User: A tryptophan stands out among the many acidic residues at this site on a Corynebacterium DUF6985 domain-containing protein. What suits a 66-residue minibinder here?

Target: MAEHIPGVGALTLDDYGEQITPKLSVPLLGKDVSFIVFDYDERHNDKIATCINNFRALPTDALNAATDAAFAYYRDFYAAVEDDEYTMEWMPKIAEPAQVWSHIQLGDDPMVEPGYDEDSPWHLILECECDWEEEHGLSIVFRNGAEITKVGPSDGLLEWGEGDRDASGDGLFRVPDYS

Starting binder: DFPRRFRRFRRRQWRIFVRELRALERAGDLDAARELYEEYREFFERLRALFRFILRRLRRRRRRRR

Modelled complex:
Amino acid sequence: MAEHIPGVGALTLDDYGEQITPKLSVPLLGKDVSFIVFDYDERHNDKIATCINNFRALPTDALNAATDAAFAYYRDFYAAVEDDEYTMEWMPKIAEPAQVWSHIQLGDDPMVEPGYDEDSPWHLILECECDWEEEHGLSIVFRNGAEITKVGPSDGLLEWGEGDRDASGDGLFRVPDYS
Amino acid sequence: DFPRRFRRFRRRQWRIFVRELRALERAGDLDAARELYEEYREFFERLRALFRFILRRLRRRRRRRR
Repeated sequence: MAEHIPGVGALTLDDYGEQITPKLSVPLLGKDVSFIVFDYDERHNDKIATCINNFRALPTDALNAATDAAFAYYRDFYAAVEDDEYTMEWMPKIAEPAQVWSHIQLGDDPMVEPGYDEDSPWHLILECECDWEEEHGLSIVFRNGAEITKVGPSDGLLEWGEGDRDASGDGLFRVPDYS
Repeated sequence: DFPRRFRRFRRRQWRIFVRELRALERAGDLDAARELYEEYREFFERLRALFRFILRRLRRRRRRRR
């Protein structure tokens, strides 16, 4: 049965089994895209629609706020792998923060997902490719589709500081804070 | 395009795992949470190996064409 979100449209399944919206205009991306809705529940229609439509309302220069964090991610990764000859064959040379964007390919399939608590905000995740890290790429996460709360590898984190949690061996989420 | 689709699949699996893990932690069943983590660690290591294998093949094809 097709699900419907007022202010967004009907959800359908893509070729990979994900629930997606109709193509909607996104000025920040310069094109119309479908949004992937993870863990859809009609009780959250208002939160989902707000998250999507906030993102659609972002100004075209909204990613400027992520520039320093993206460059810091590049620099930290470069330092971590500079002794690995195989990786360094493909490593771009990025001298200044503003140049980072010529090494990033924005995604066209943003995902929205709930937090882990009932009252937690939904987040929009923009998965990008970057020239320096093919395994994890670059994830830019927007709380409520508006505020950038994480810029770094695609590792499942939604907010700065989540990776600092000591989960008694959970260290999988310990990533640098690139804010 | 294939690397991004693989990462999306991996992210979905990871999110399912984290949700299940946090549900066990909220229930106070920390032994079950540790067991789940170890089970999923092996699963994700296998996914990582497959992903790296595919990436290396894609890189070799680009070098040959260039």

Advisor: The starting binder, our first baseline, meets those acids with arginines from two helices. All structures, and all verdicts on binding, are computed rather than measured.

User: If we swap in R7E+R8Y+R48L+R63I, does the binder hold on any differently?

Advisor: Yes, it is predicted to lose hold. Binder R7, R8 and R63 form salt bridges with target E129, D109 and E89 respectively, and binder R48 rests against target E135. The mutant cannot be placed reliably, but stripping positive charge and adding an acid probably suits this surface poorly.

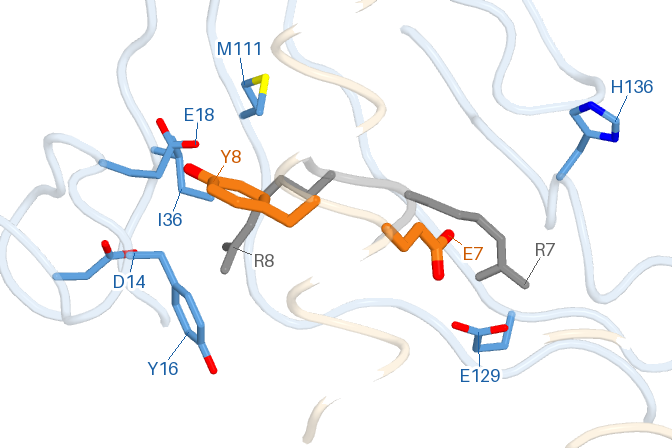
R7E and R8Y overlaid on the baseline pose near target E18, M111 and E129, with old side chains gray, new ones orange and target residues blue. These views use one predicted model apiece and draw its polar contacts as dashes; some don't hold up in repeat predictions, and the text doesn't count them.

User: With R15V+R19D+R22D, is binding tightened or loosened?

Advisor: Loosened, by the look of the prediction. In helix 1, R15 pairs with target E113, R19 with target D39, and R22 lies against target Y116. No dependable pose emerges, though the new aspartates may be repelled.

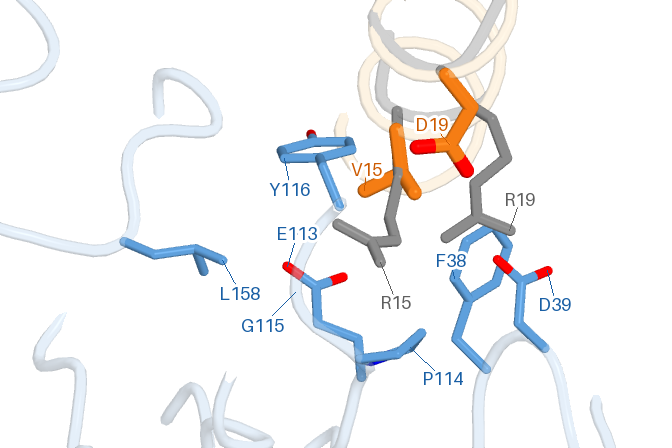
R15V and R19D overlaid on the baseline pose near target D39, E113 and Y116.

User: Is R15Y+R19V+R56A bad news for binding?

Advisor: Yes, the prediction is bad news. It removes arginines that bridge to target E113 and D39 and touch target Y86. Lost charge pairing is a plausible cause, but the new contacts are uncertain.

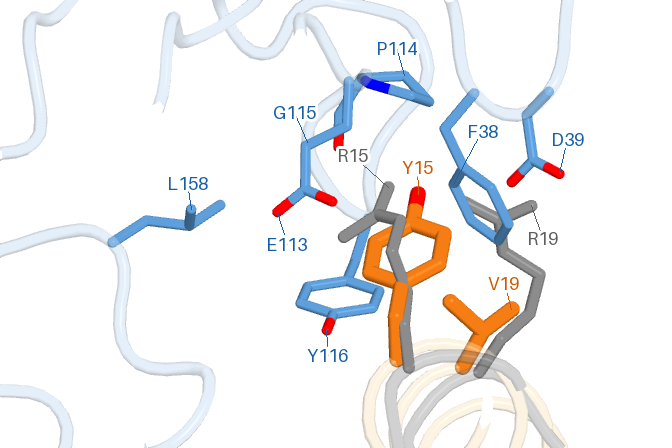
R15Y and R19V overlaid on the baseline pose near target D39, E113 and Y116.

User: Does P3V make the binder stick better?

Advisor: Yes, predicted binding improves, and this becomes the baseline. Early in helix 1, proline and valine both only graze target E129, while binder R8 gains contact with target F38. The benefit may be indirect, through the helix's shape.

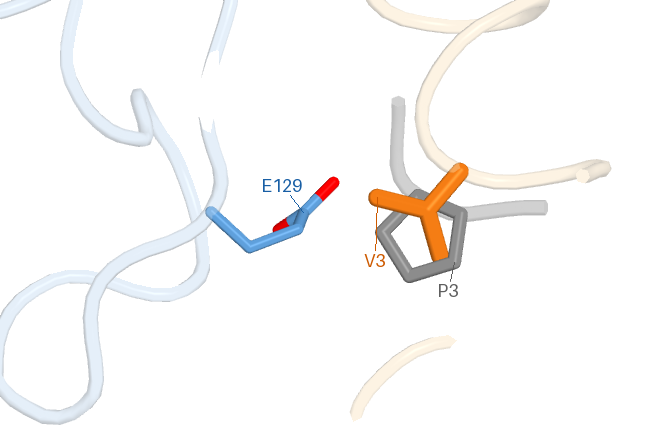
P3V beside target E129.

User: Tell me plainly whether R8A+R11K+R12Q+R59F helps or harms.

Advisor: It harms predicted binding badly. In the baseline, R8 bridges to target D109, R11 to target E113 and E127, and R59 to target E134; R12 makes only glancing contact. The bridging arginines also lie along nonpolar target side chains, so both charge and packing may suffer, though the mutant's placement is unresolved.

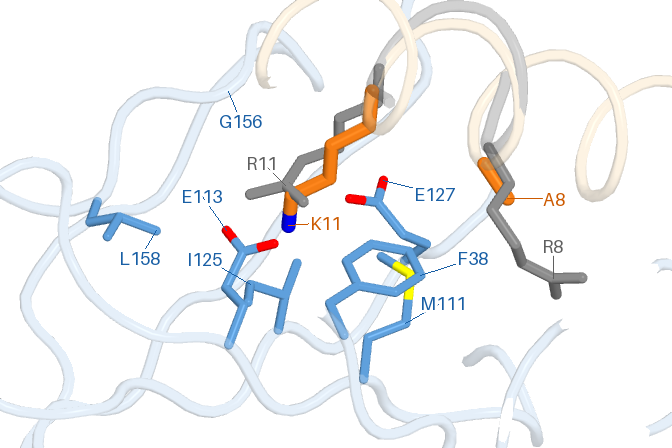
R11K and R8A overlaid on the baseline pose near target M111, E113 and E127.

User: How does binding shift, if at all, with R48H+L55I+L58R?

Advisor: It shifts upward in the prediction, and these helix 2 changes are kept. H48 trades a salt bridge to target E135 for a hydrogen bond and reaches target Y178. I55 stays against target E134, and position 58 still has no lasting contact. Target E135 also switches a salt bridge from binder R52 to R10. No single change can take the credit.

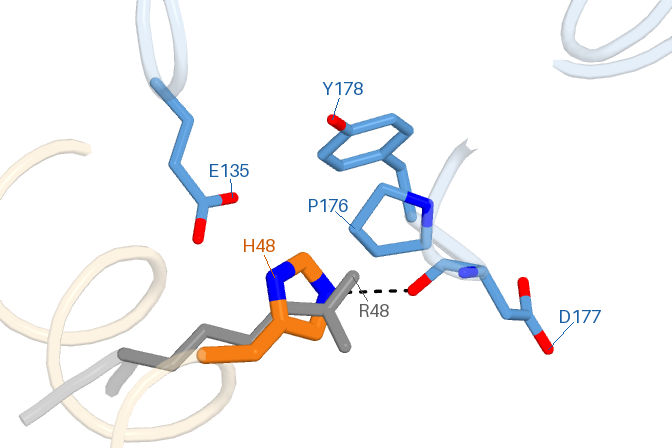
R48H near target E135 and Y178.

User: If we swap in W14Q+R15Y+V18I, does the hold differ?

Advisor: Yes, it is predicted to hold better, giving a new baseline. Q14 touches target D155, where tryptophan lay against target G156 and F173. Y15 gives up arginine's salt bridges, keeps the hydrogen bond to target P114's backbone and adds target L158. I18 extends beyond target Y116 to G156 and L157. Added nonpolar packing may outweigh the lost charge. R15Y also appears in an earlier losing mutant, so context seems to matter.

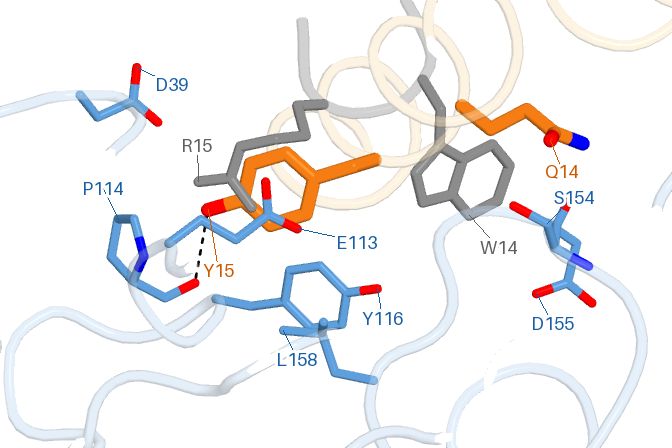
R15Y and W14Q near target Y116, D155 and L158.

User: With V3I+R10Q+R22Q+R56M, is binding tightened or loosened?

Advisor: Seemingly neither, as modelled, so the baseline stays. In a shifted pose, I3 meets target E129, and Q10 leaves target E135 to hydrogen-bond with target S154. Q22 loses the bridge to target D117, and M56 leaves target Y86. Gains may offset losses.

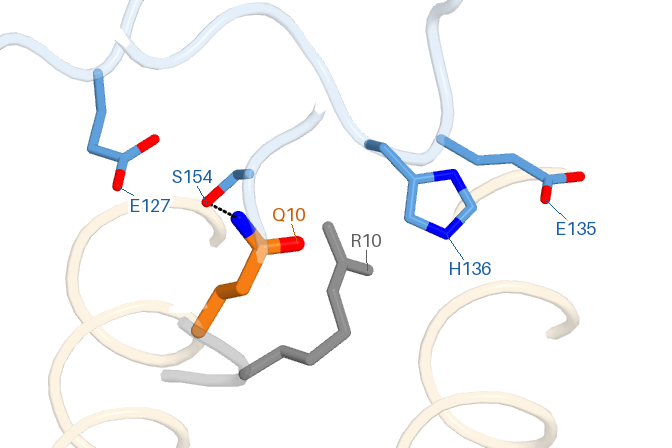
R10Q near target E135, H136 and S154.

User: Is R5K+R10L+R12K+F51W bad news?

Advisor: Yes, binding is predicted to weaken. K5 still touches target Y16, K12 bridges to target E18 instead of D39 and E113, and W51 hydrogen-bonds to target E135's backbone. L10 loses arginine's grip on target E135 and H136. Unlike glutamine, it offers no substitute hydrogen bond, which may contribute.

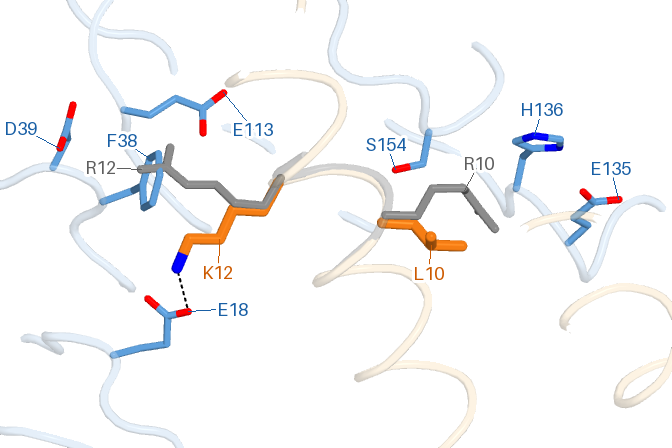
R12K and R10L near target E18, D39 and E135.

User: Does F9Y make it stick better?

Advisor: No, predicted binding stays roughly where it is. Neither ring at this helix 1 position steadily engages the target, and F9 remains.

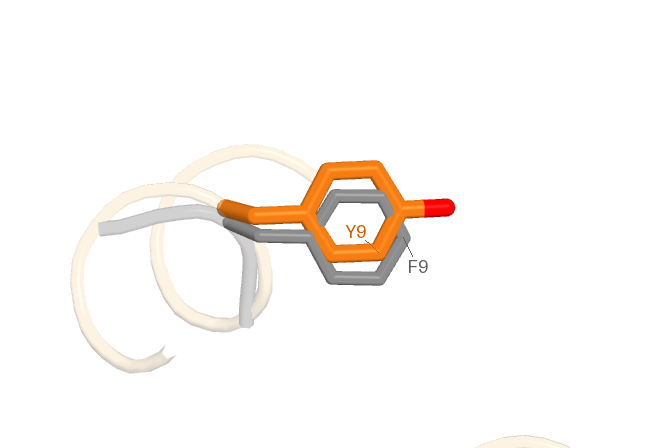
F9Y, with no target residue close enough to draw.

User: Plainly, does R10E+Q14L+R26K+F51T help or harm?

Advisor: It harms, according to the prediction. L14 and K26 preserve contacts with target D155 and D117 respectively, but E10 and T51 both let go of target E135 as the pose shifts. Like-charge repulsion at position 10 and a short side chain at 51 are plausible causes.

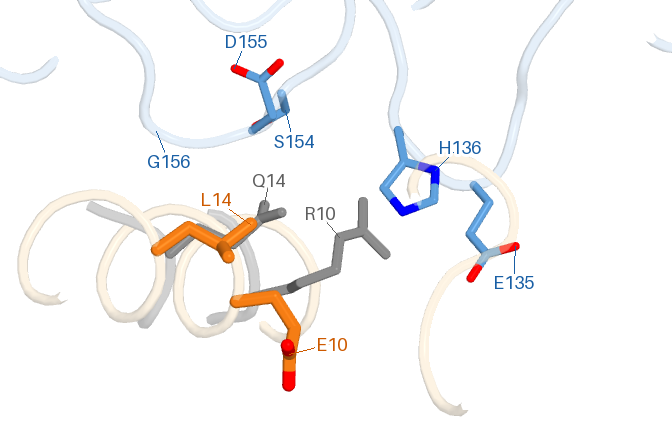
Q14L and R10E near target E135, H136 and D155.

User: How does binding shift with R7S+R11K+R56Y?

Advisor: Sharply downward in the prediction, with a different pose. Binder R7 bridges to target E129 and hydrogen-bonds to the backbone of target E134, E135 and H136, while binder R11 bridges to target E113 and E127. Their replacements reach only target E129, and Y56 leaves target Y86. Both mutants containing R11K fare very poorly, hinting that arginine's broad hydrogen-bonding tip matters beyond its charge, though neither isolates that change.

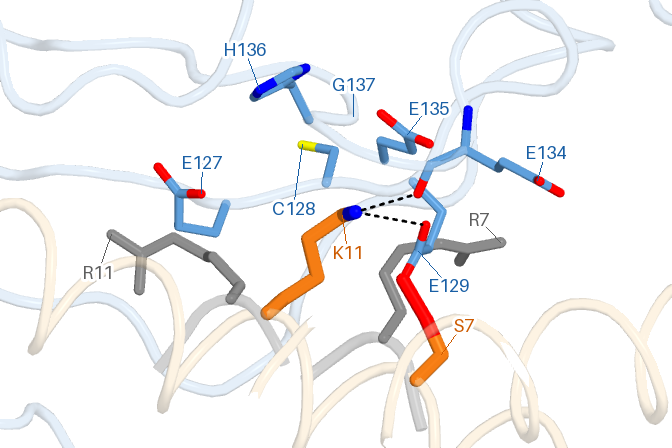
R11K and R7S near target E127, E129 and E135, with the old binder overlaid on the new pose.

User: If we swap in R46E, does it hold any differently?

Advisor: Not really; the predicted hold is similar, and R46 stays. This helix 2 position has no stable target partner either way, which may explain why charge reversal is tolerated.

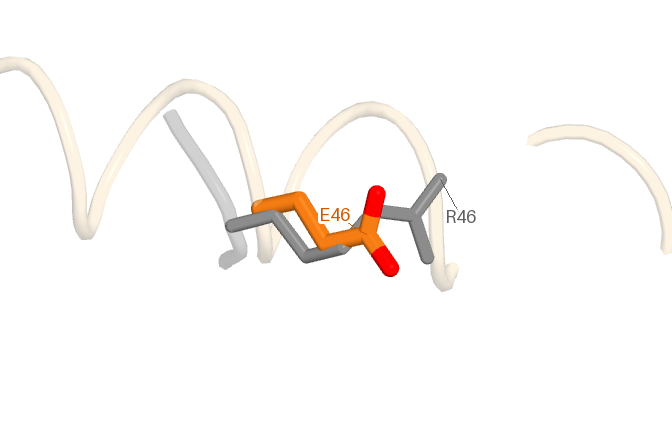
R46E, with no target residue close enough to draw.

User: Does L36I+Y37T+E39D tighten or loosen binding?

Advisor: Neither, going by the prediction, so it is set aside. These helix 2 positions make no persistent target contact before or after.

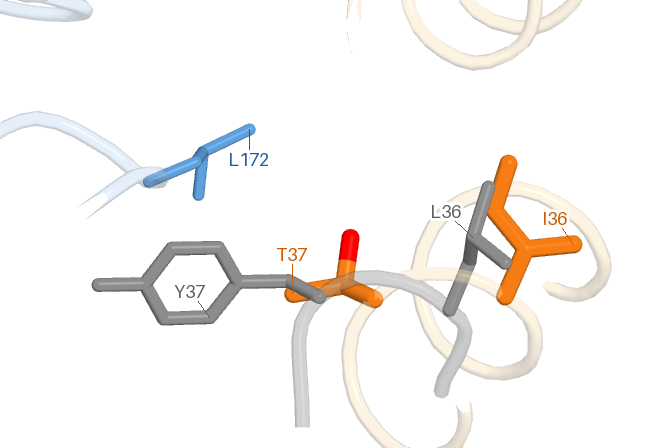
Y37T and L36I with target L172.

User: Is H48Y bad news?

Advisor: No, it is predicted to be neither good nor bad, and H48 stays. Tyrosine loses the hydrogen bond to target E135 and only brushes that loop, suggesting the bond is dispensable.

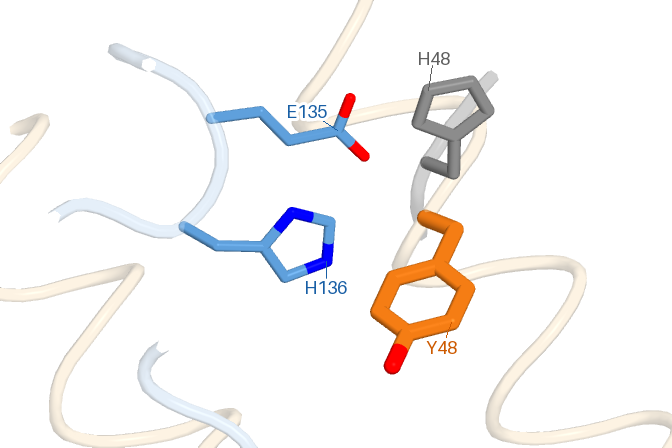
H48Y near target E135 and H136.

User: Does Y37T+Y40G+A49E+F51M make it stick better?

Advisor: Yes, computed binding improves, and this becomes the baseline. Binder positions 37, 40 and 49 lack steady contacts before and after. M51 rests on target E135, where phenylalanine also touched target E134, and binder I55 gains contact with target E135. These small differences do not clearly explain the gain.

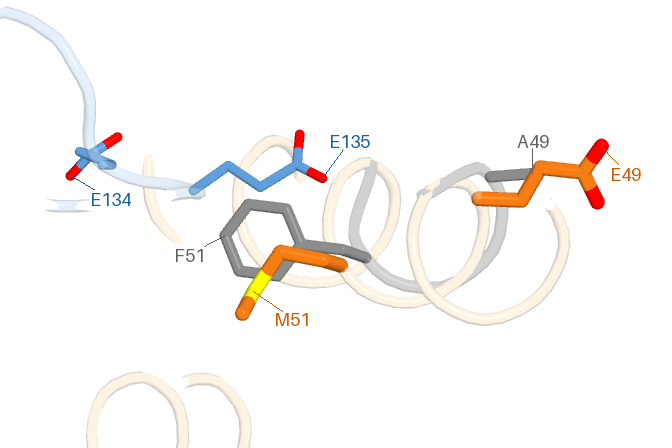
F51M and A49E near target E134 and E135.

User: Tell me plainly whether R56A helps or harms.

Advisor: Neither, really, in the prediction, so R56 stays. Alanine scarcely reaches target Y86, and binder R59 loses that contact too. This suggests the earlier R15Y+R19V+R56A setback comes from its helix 1 changes, although the baseline differs.

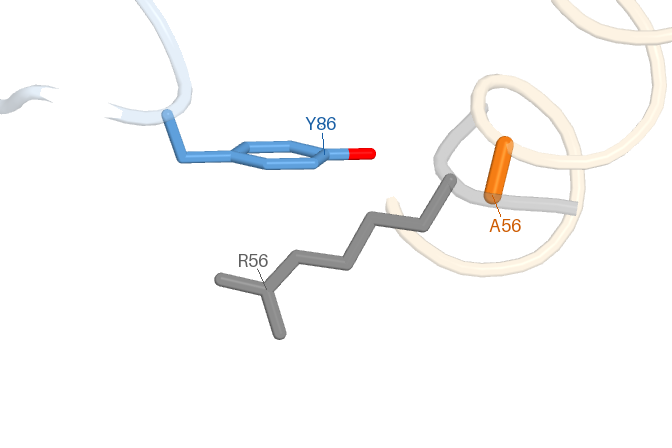
R56A beside target Y86.

User: Which design comes out best?

Advisor: The one carrying P3V+W14Q+R15Y+V18I+Y37T+Y40G+R48H+A49E+F51M+L55I+L58R. It is predicted to bind far better than the start, with a confidently modelled interface.

Final binder: DFVRRFRRFRRRQQYIFIRELRALERAGDLDAARELTEEGREFFERLHELMRFIIRRRRRRRRRRR

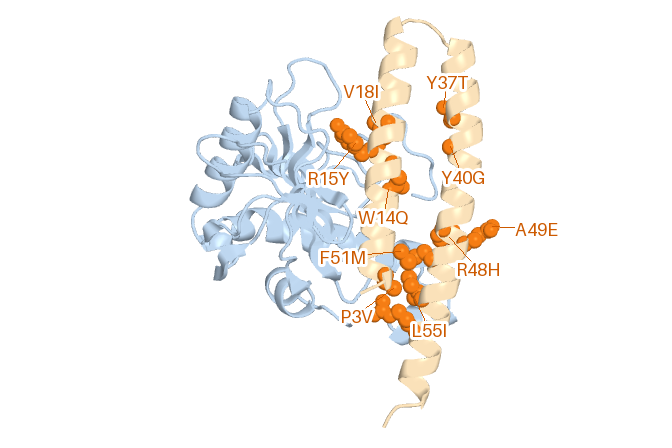
The final complex, with the target pale blue, the binder pale orange and side chains that differ from the start as orange spheres.

User: What does this target want from a binder?

Advisor: The predictions favor arginines along helix 1, especially R7 for target E129 and the nearby backbone, and R11 for target E113. Binder R8, R12 and R19 meet further acids, while R59, R62 and R63 combine salt bridges with packing against the target's tryptophan, W90. Binder position 10 appears to want a hydrogen-bond donor, arginine or possibly glutamine.

They also favor uncharged packing: binder Y15 and I18 around target Y116, L157 and L158, accompanied by binder Q14, and binder M51 and I55 against target E135. Valine is preferred over proline at binder position 3, while positions 9, 46, 48 and 56 tolerate the single changes tried.

They disfavor acids on helix 1's contact face and replacing its central arginines in groups, even when lysine preserves some of the charge. Most changes come bundled, so preferences at individual positions remain largely inferences.